How does an antibody hold a surface where acidic and basic side chains sit right beside aromatic rings? Charged groups are costly to bury without a partner, while rings gain from being covered. That was the problem posed by this site, built mostly of strands and loops, on the WH1 domain of the yeast proline-rich protein LAS17.

The target sequence was: LPKASNKIIDVTVARLYIAYPDKNEWQYTGLSGALALVDDLVGNTFFLKLVDINGHRGVIWDQELYVNFEYYQDRTFFHTFEMEECFAGLLFVDINEASHFLKRVQKRERYA

The starting antibody Fv was: VH: QITLKESGPTLVKPTQTLTLTCTFSGFSLDTTIIAQSWIRQPPGKALEWLASIFGKDRKYYNPSLKSRLTVTKDTSKNQVVLTMTNMDPVDTATYYCARADLDKFDYWGQGTLVTVSS VL: DIQMTQSPSSLSTSVGDRVTITCRASQDILKQFAWYQQKPGKAPKLLIYDAKTLYSGVASRFSGSGSGTDFTFTISSLQPEDVATYFCQQGLLTSDTFGQGTKLEIK

Structure prediction before any mutation:
Amino acid sequence: LPKASNKIIDVTVARLYIAYPDKNEWQYTGLSGALALVDDLVGNTFFLKLVDINGHRGVIWDQELYVNFEYYQDRTFFHTFEMEECFAGLLFVDINEASHFLKRVQKRERYA
Amino acid sequence: QITLKESGPTLVKPTQTLTLTCTFSGFSLDTTIIAQSWIRQPPGKALEWLASIFGKDRKYYNPSLKSRLTVTKDTSKNQVVLTMTNMDPVDTATYYCARADLDKFDYWGQGTLVTVSS
Amino acid sequence: DIQMTQSPSSLSTSVGDRVTITCRASQDILKQFAWYQQKPGKAPKLLIYDAKTLYSGVASRFSGSGSGTDFTFTISSLQPEDVATYFCQQGLLTSDTFGQGTKLEIK
């Protein structure tokens, strides 16, 4: 991630799940890696970016956190939100990182 | 003190709708991490989670029963209501309301046995 | 769906014996795992959460271990009041599932 146009607010490890057509049946996407909360300084918006750590260096999934984006803690290790065509879930592996990441997402405007 | 109590009919006929009320005290469902959950146990069988409600409008249902279940809450009355449609004799069970602290059920009501028979 | 397979289904042993019960999850559930005790006609009681943390007021003879897919519950020295059914529970995603239970009896 270019540092001149992106500010990394927090980083952790997570697995990406989706649920479609409703949020009662979750399926692992097979996508996991470094999950970053990013302040996009060019676009004046925030992103969640999932970066592959298993042999390819690049963003394998992202989600814009537009104004009024709702991000929920449904479990100690599982955070959920709605995407355009499905529901998404992020499964964390570390309880302290999950809690810290949640706070940073919910108060992200303060870190900009 | 945290308490939960189930109330509602103990006998329903097949095809009828079951409505159960959980009345609770000593905690609030206004937080994002405390939920009320409904769990049932057929006689001699395993526990089965039915539904959870937490926050203002967040609800989750057991996928195998989702089309038959509705959970709503009334925070002014400290109550959660479960509705289960099209009851069948296989739905005969003890129904519990429980408090969930995220991923664990730390307080349970005494349970109410609901028998479904003609 | 995450399935919980509990073993054994029943167990009969003597006061003072060590009791071991296991649960296996159908997928990695980290440590989002709990053990409950249920006596006949009573609601379940939480004993252990986060796989190995004793709930407040629970006797130290009870313990839990494991992570990922394989979890173990132990009573170090069985007491008469420990006669009950024990079951496990996972809460990783938005659905909760329970093991089928282990009925513990005294010979």

Every structure here was computed, and every verdict on binding was a prediction from a modelled interface, with nothing measured. Antibody residues carry HC or LC, for heavy or light chain, and are numbered sequentially along each chain; residues without a prefix belong to the target.

At the start, the HC loops met the stretch from Tyr72 to Thr76, while the LC loops covered Tyr17, Trp26, Phe77 and Phe78. Each candidate was made from the best design so far, the parent, and compared with it.

The first candidate was HC I33G + LC Q32A + LC D96F. HC Ile33 had grazed Gln73, LC Gln32 had rested on Phe77, and LC Asp96 had formed a salt bridge with Arg75. The result was a large predicted gain, and this became the parent. LC Ala32 kept the Phe77 contact, LC Lys31 joined it, and LC Phe96 lay against Arg75. An aromatic face can suit arginine, and smaller side chains may have eased the fit, but no single edit could be credited.

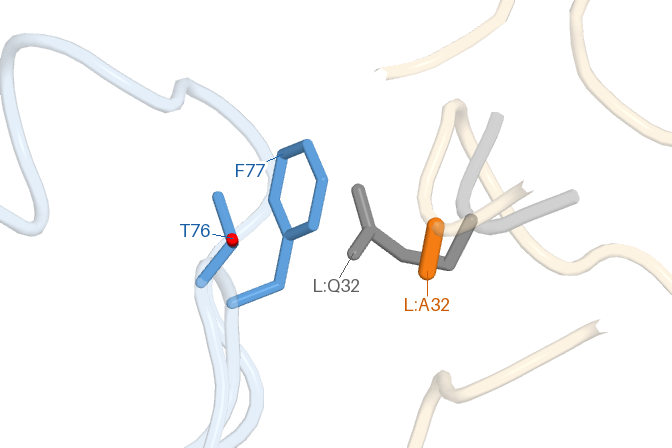
LC Q32A is shown near Thr76 and Phe77, with the old side chain gray, the new one orange and target residues blue. Only one of the repeated predictions is pictured each time, with dashes for its possible hydrogen bonds; the text counts only contacts that most of the models share.

Next came HC Q36V + LC K31T. HC Gln36 had made no lasting target contact, while LC Lys31 had leaned on Phe77. Computed binding went down sharply, and the parent stayed. The antibody sat differently, with LC Thr31 hydrogen-bonded to Tyr17, though the contacts did not reveal why it moved.

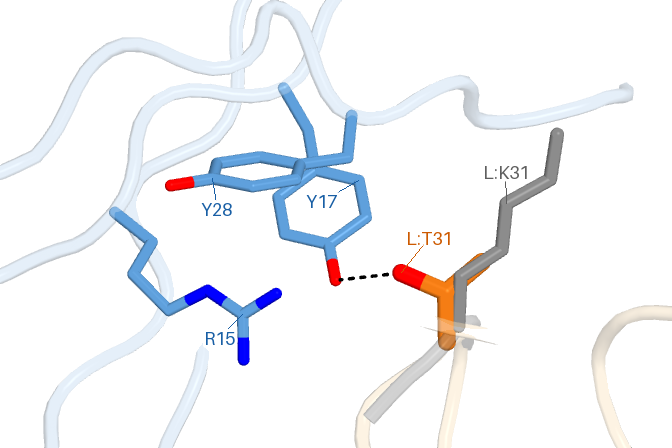
LC K31T is shown near Arg15, Tyr17 and Tyr28, with the old binder laid onto the new pose.

In HC F54E + HC L102S, the phenylalanine had brushed Asp74, and the leucine had lain against Gln73 and Arg75. This candidate scored below the parent and was dropped. HC Glu54 paired with Arg75 but sat close to Asp74, and HC Ser102 kept only Arg75. Repulsion between acids and reduced packing were both plausible costs.

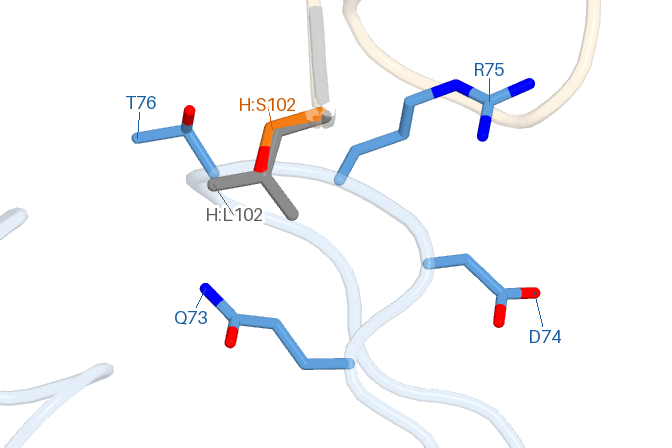
HC L102S is shown with Gln73, Asp74, Arg75 and Thr76.

HC D103Y + LC A32I + LC F96W changed an aspartate that had touched Arg75 and hydrogen-bonded to Thr76, an alanine on Phe77, and a phenylalanine on Arg75. The edits were predicted to weaken binding greatly and were discarded. No reliable bound arrangement emerged, so crowding by three larger side chains remained only a guess.

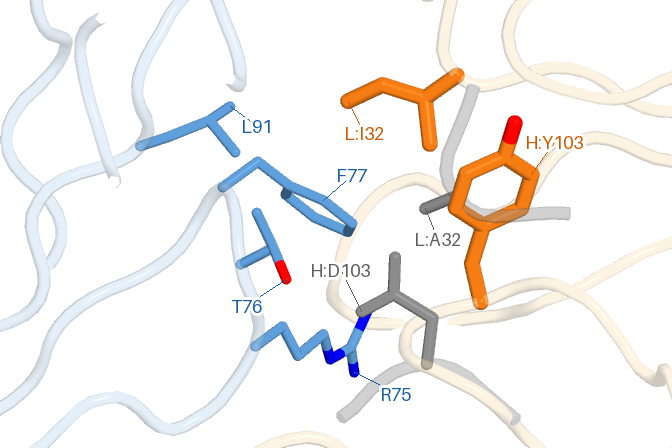
HC D103Y + LC A32I is shown with Arg75, Thr76, Phe77 and Leu91.

Then came HC K56R + LC G91Q. HC Lys56 had lacked a steady partner, and the backbone of LC Gly91 had hydrogen-bonded to Arg75. A large predicted loss left the parent in place. HC Arg56 gained a salt bridge to Glu70, but LC Gln91 only skimmed Arg75, and LC Lys31 left Phe77. Adding a side chain at the glycine may have disturbed the LC loops.

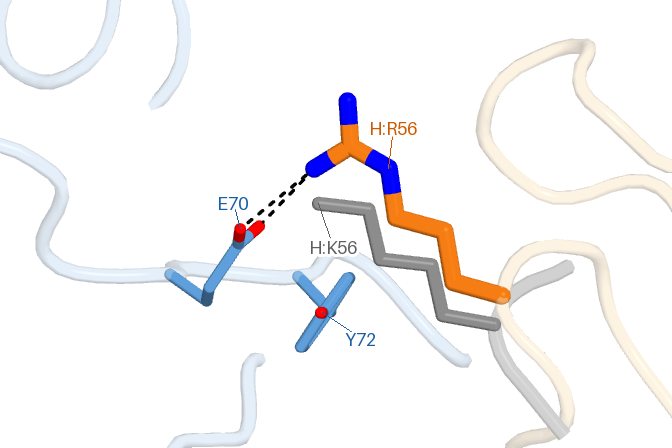
HC K56R appears beside Glu70 and Tyr72.

In HC A35S + LC K31T + LC S95E, the alanine had made no regular target contact, the lysine had rested on Phe77, and the serine had grazed Arg75. Computed binding went up, and all three edits were carried forward. LC Thr31 lightly touched Phe77 and Ile95, LC Glu95 brushed Asn24 and Arg75, and LC Leu92 now reached Phe77. The benefit was perhaps indirect. LC K31T had now appeared in both a loss and a gain, so the accompanying edits evidently mattered.

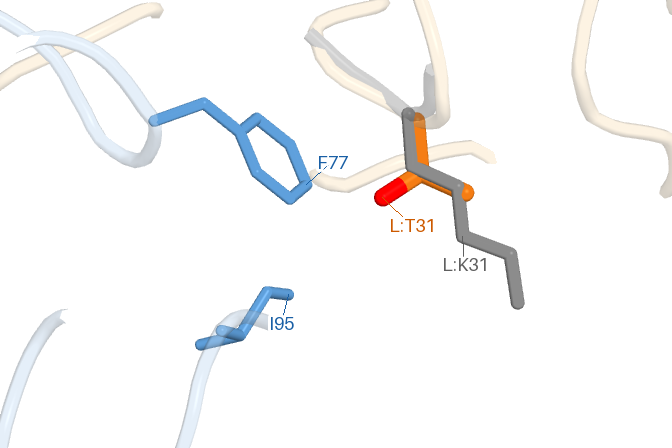
LC K31T appears beside Phe77 and Ile95.

HC R58M + HC K59F + HC L102S followed. The arginine had paired with Asp74 and touched Tyr72, close to the like charge of Lys23; the lysine had brushed Asn24; the leucine had covered Gln73 and Arg75. The set was expected to hurt and was not kept. HC Met58 met Tyr72 and Phe87, HC Phe59 made only glancing contacts, and HC Ser102 lost Gln73. HC Asp103 also loosened on Thr76, so the new packing may not have repaid what was lost.

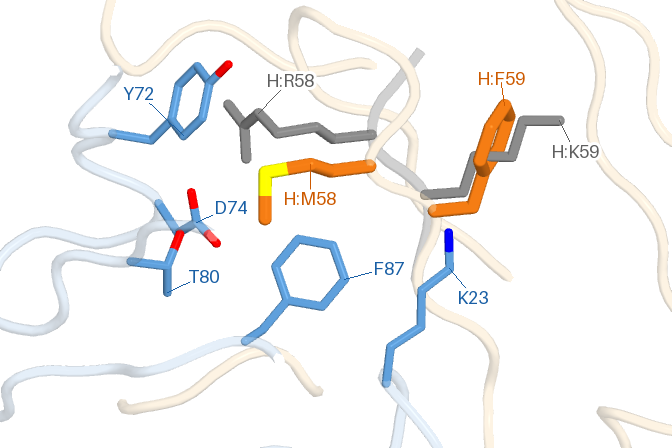
HC R58M + HC K59F is shown with Lys23, Tyr72, Asp74, Thr80 and Phe87.

HC R58D + LC L30M reversed the charge of that same arginine and replaced a leucine lying on Phe77. It scored about level with the parent, which stayed. HC Asp58 paired with Lys23 but sat near Asp74, which HC Lys56 now bridged, while LC Met30 spread over Phe77, Leu91 and Val93. The charges seemed to have traded partners to little net effect.

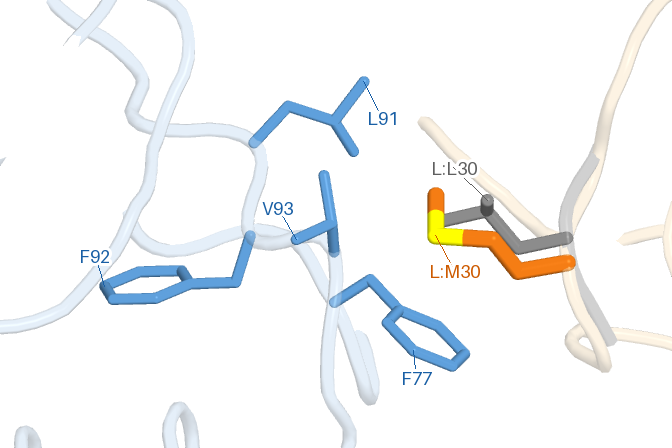
LC L30M is shown among Phe77, Leu91, Phe92 and Val93.

In HC Y60Q + HC L102Y + HC D103K, the tyrosine had touched Lys23 and hydrogen-bonded to Asp74, the leucine had covered Gln73 and Arg75, and the aspartate had hydrogen-bonded to Thr76. This candidate scored far below the parent and was set aside. HC Gln60 bonded to Asp74 and Arg75, and HC Tyr102 extended to Thr76, but HC Lys103 touched Thr76 without hydrogen bonds. Losing those bonds and the HC Tyr60 ring probably outweighed the additions.

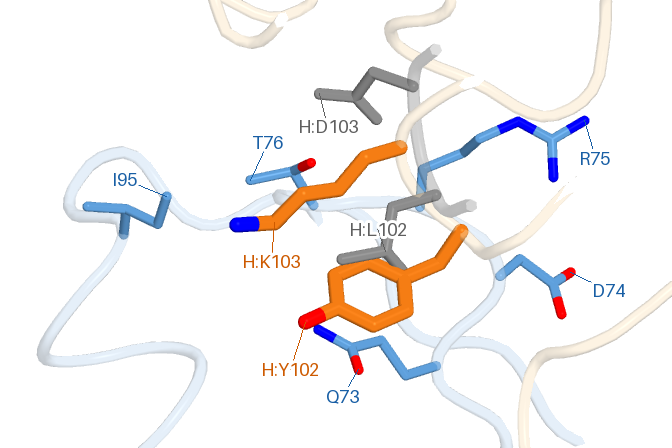
HC L102Y + HC D103K is shown with Gln73, Asp74, Arg75, Thr76 and Ile95.

HC Q36V + HC L102G + LC F33L removed the leucine side chain over Gln73 and Arg75 and changed two residues without steady target contacts. The outcome was a predicted loss, so the parent remained. HC Gly102 only skimmed the target, and HC Asp103 lost part of its hold on Thr76. A more flexible loop could have been responsible, as could changes within the antibody.

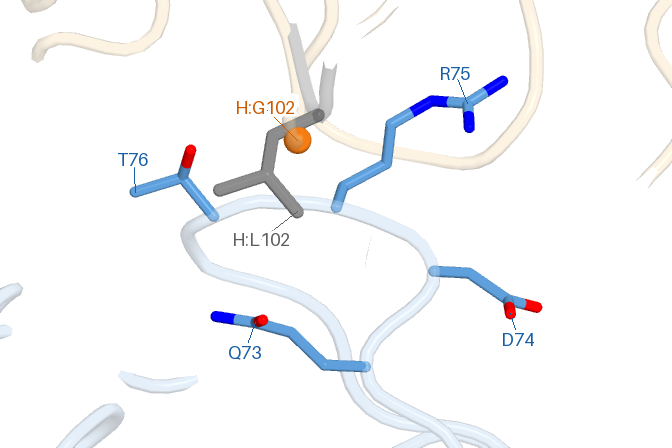
HC L102G appears beside Gln73, Asp74, Arg75 and Thr76.

In HC K56Y + HC Y61T, the lysine had formed a salt bridge with Glu70, and the tyrosine had held Asn24 through packing and a backbone hydrogen bond. Computed binding rose slightly, making this the parent. HC Tyr56 lay against Tyr72 and Asp74 and hydrogen-bonded to the latter, while HC Thr61 had no steady partner. HC Thr32 and HC Gly33 bonded to the Gln73 backbone, but HC Arg58 lost its bridge to Asp74, an exchange that might explain the small margin.

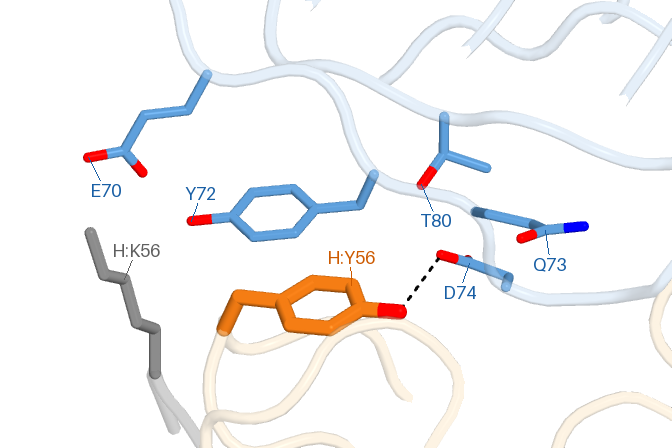
HC K56Y is shown with Glu70, Tyr72, Gln73, Asp74 and Thr80.

HC T32E + HC Q36V replaced the threonine bonded to the Gln73 backbone and the glutamine that lacked a target partner. Predicted binding hardly changed, and the parent was kept. HC Glu32 preserved that bond and reached the target's Leu102 and Gln106. HC Gly33 and HC Asp103 each lost a bond to the target backbone, perhaps cancelling the benefit.

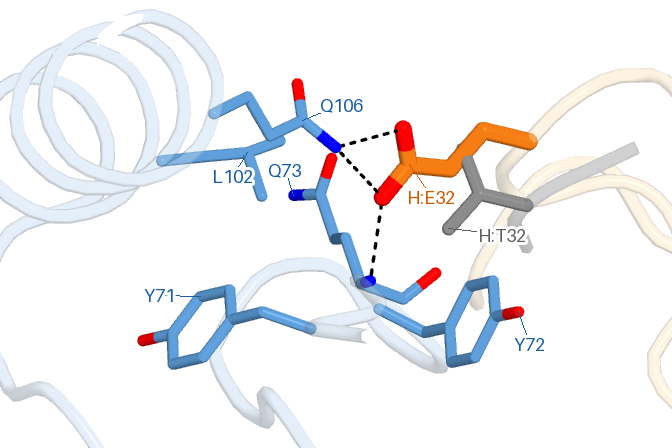
HC T32E is shown with the target's Tyr71, Tyr72, Gln73, Leu102 and Gln106.

In HC F54R + LC T31F + LC D50I, the phenylalanine had rested on Asp74, the threonine had grazed Phe77, and the aspartate had brushed Thr76 and Ile95. The combination was predicted to weaken binding and went no further. Yet HC Arg54 paired with Asp74 and bonded to Thr80, LC Phe31 met Phe77, and LC Ile50 met Thr76. HC Tyr56 lost its hold on Asp74, suggesting competition for that acid, though the contacts gave no clear explanation.

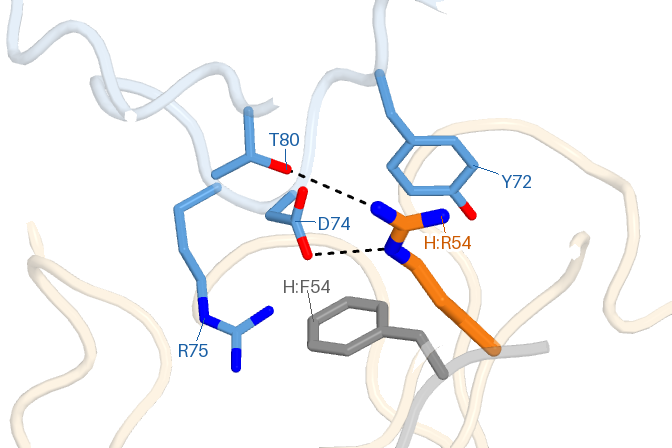
HC F54R appears beside Tyr72, Asp74, Arg75 and Thr80.

LC L93K + LC T94M changed a leucine lying on Tyr17, Phe78 and Leu91 and a threonine on Trp26, both bonded through their backbones to Arg75. The pair was expected neither to help nor to hurt, and was not adopted. LC Lys93 kept the leucine's contacts, and LC Met94 added Tyr17 and Phe78. Lysine's hydrocarbon stem could apparently stand in for leucine, and both backbone bonds survived.

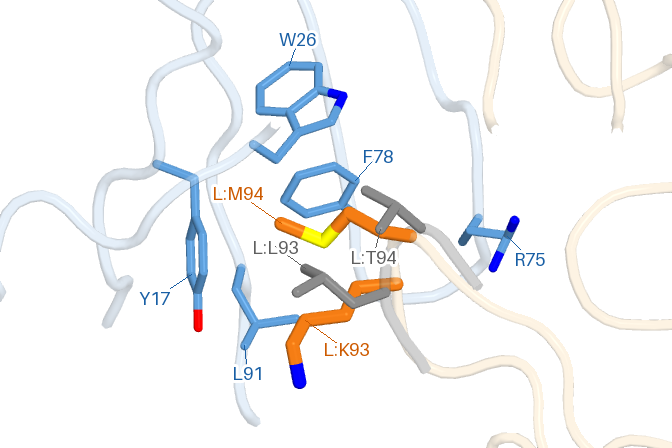
LC L93K + LC T94M is shown with Tyr17, Trp26, Arg75, Phe78 and Leu91.

In HC T32I + HC Y56K + HC F105L, the threonine had bonded to the Gln73 backbone, the tyrosine had engaged Tyr72 and Asp74, and the phenylalanine had made no lasting target contact. Computed binding stayed about the same, and so the parent stood. HC Ile32 made only light contact, HC Lys56 returned to Glu70, and HC Arg58 regained Tyr72 and Asp74, probably compensating for the missing tyrosine.

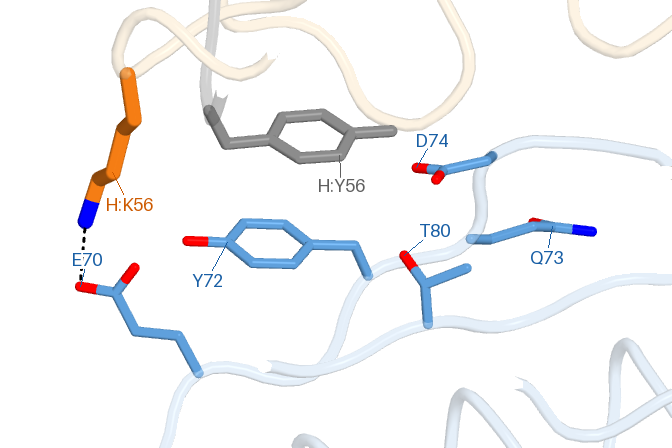
HC Y56K is shown with Glu70, Tyr72, Gln73, Asp74 and Thr80.

The best design overall therefore carried HC I33G + HC A35S + HC K56Y + HC Y61T + LC K31T + LC Q32A + LC S95E + LC D96F, and its predicted binding was far above that of the start.

Its sequence was: VH: QITLKESGPTLVKPTQTLTLTCTFSGFSLDTTGISQSWIRQPPGKALEWLASIFGYDRKYTNPSLKSRLTVTKDTSKNQVVLTMTNMDPVDTATYYCARADLDKFDYWGQGTLVTVSS VL: DIQMTQSPSSLSTSVGDRVTITCRASQDILTAFAWYQQKPGKAPKLLIYDAKTLYSGVASRFSGSGSGTDFTFTISSLQPEDVATYFCQQGLLTEFTFGQGTKLEIK

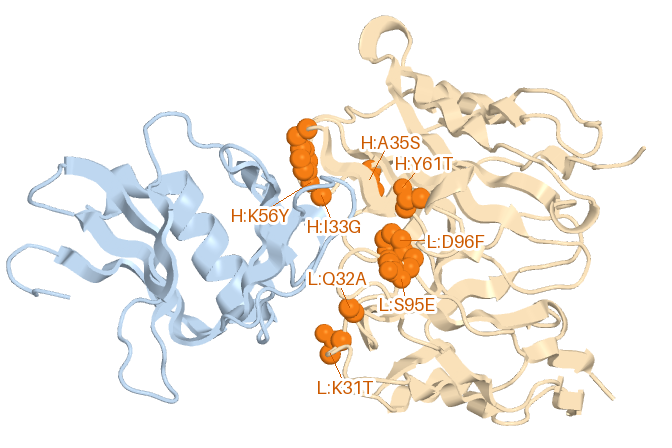
The whole final complex is shown with the target pale blue, the binder pale orange and the side chains that differ from the start as orange spheres.

So what did this target want? Since edits always came in groups, the preferences were inferences. On the LC side, the predictions favored nonpolar cover for the aromatic patch from LC Leu30, LC Leu92 and a long side chain at LC position 93, with a small LC Ala32 against Phe77. For Arg75 they favored the ring of LC Phe96 and backbone hydrogen bonds from LC positions 93 and 94.

On the HC side, they favored a small residue at HC position 33, HC Leu102 across Gln73 and Arg75, HC Asp103 bonded to Thr76, and hydrogen-bond donors such as HC Tyr60 around Asp74. HC positions 56 and 58 seemed able to share the work at that acid.

The predictions went against sets that put either charge at HC position 54, replaced HC Leu102 or HC Asp103, or added bulk at LC Gly91 or LC Ala32. Above all, they favored keeping a close fit along Gln73 to Phe77 over adding salt bridges at its expense.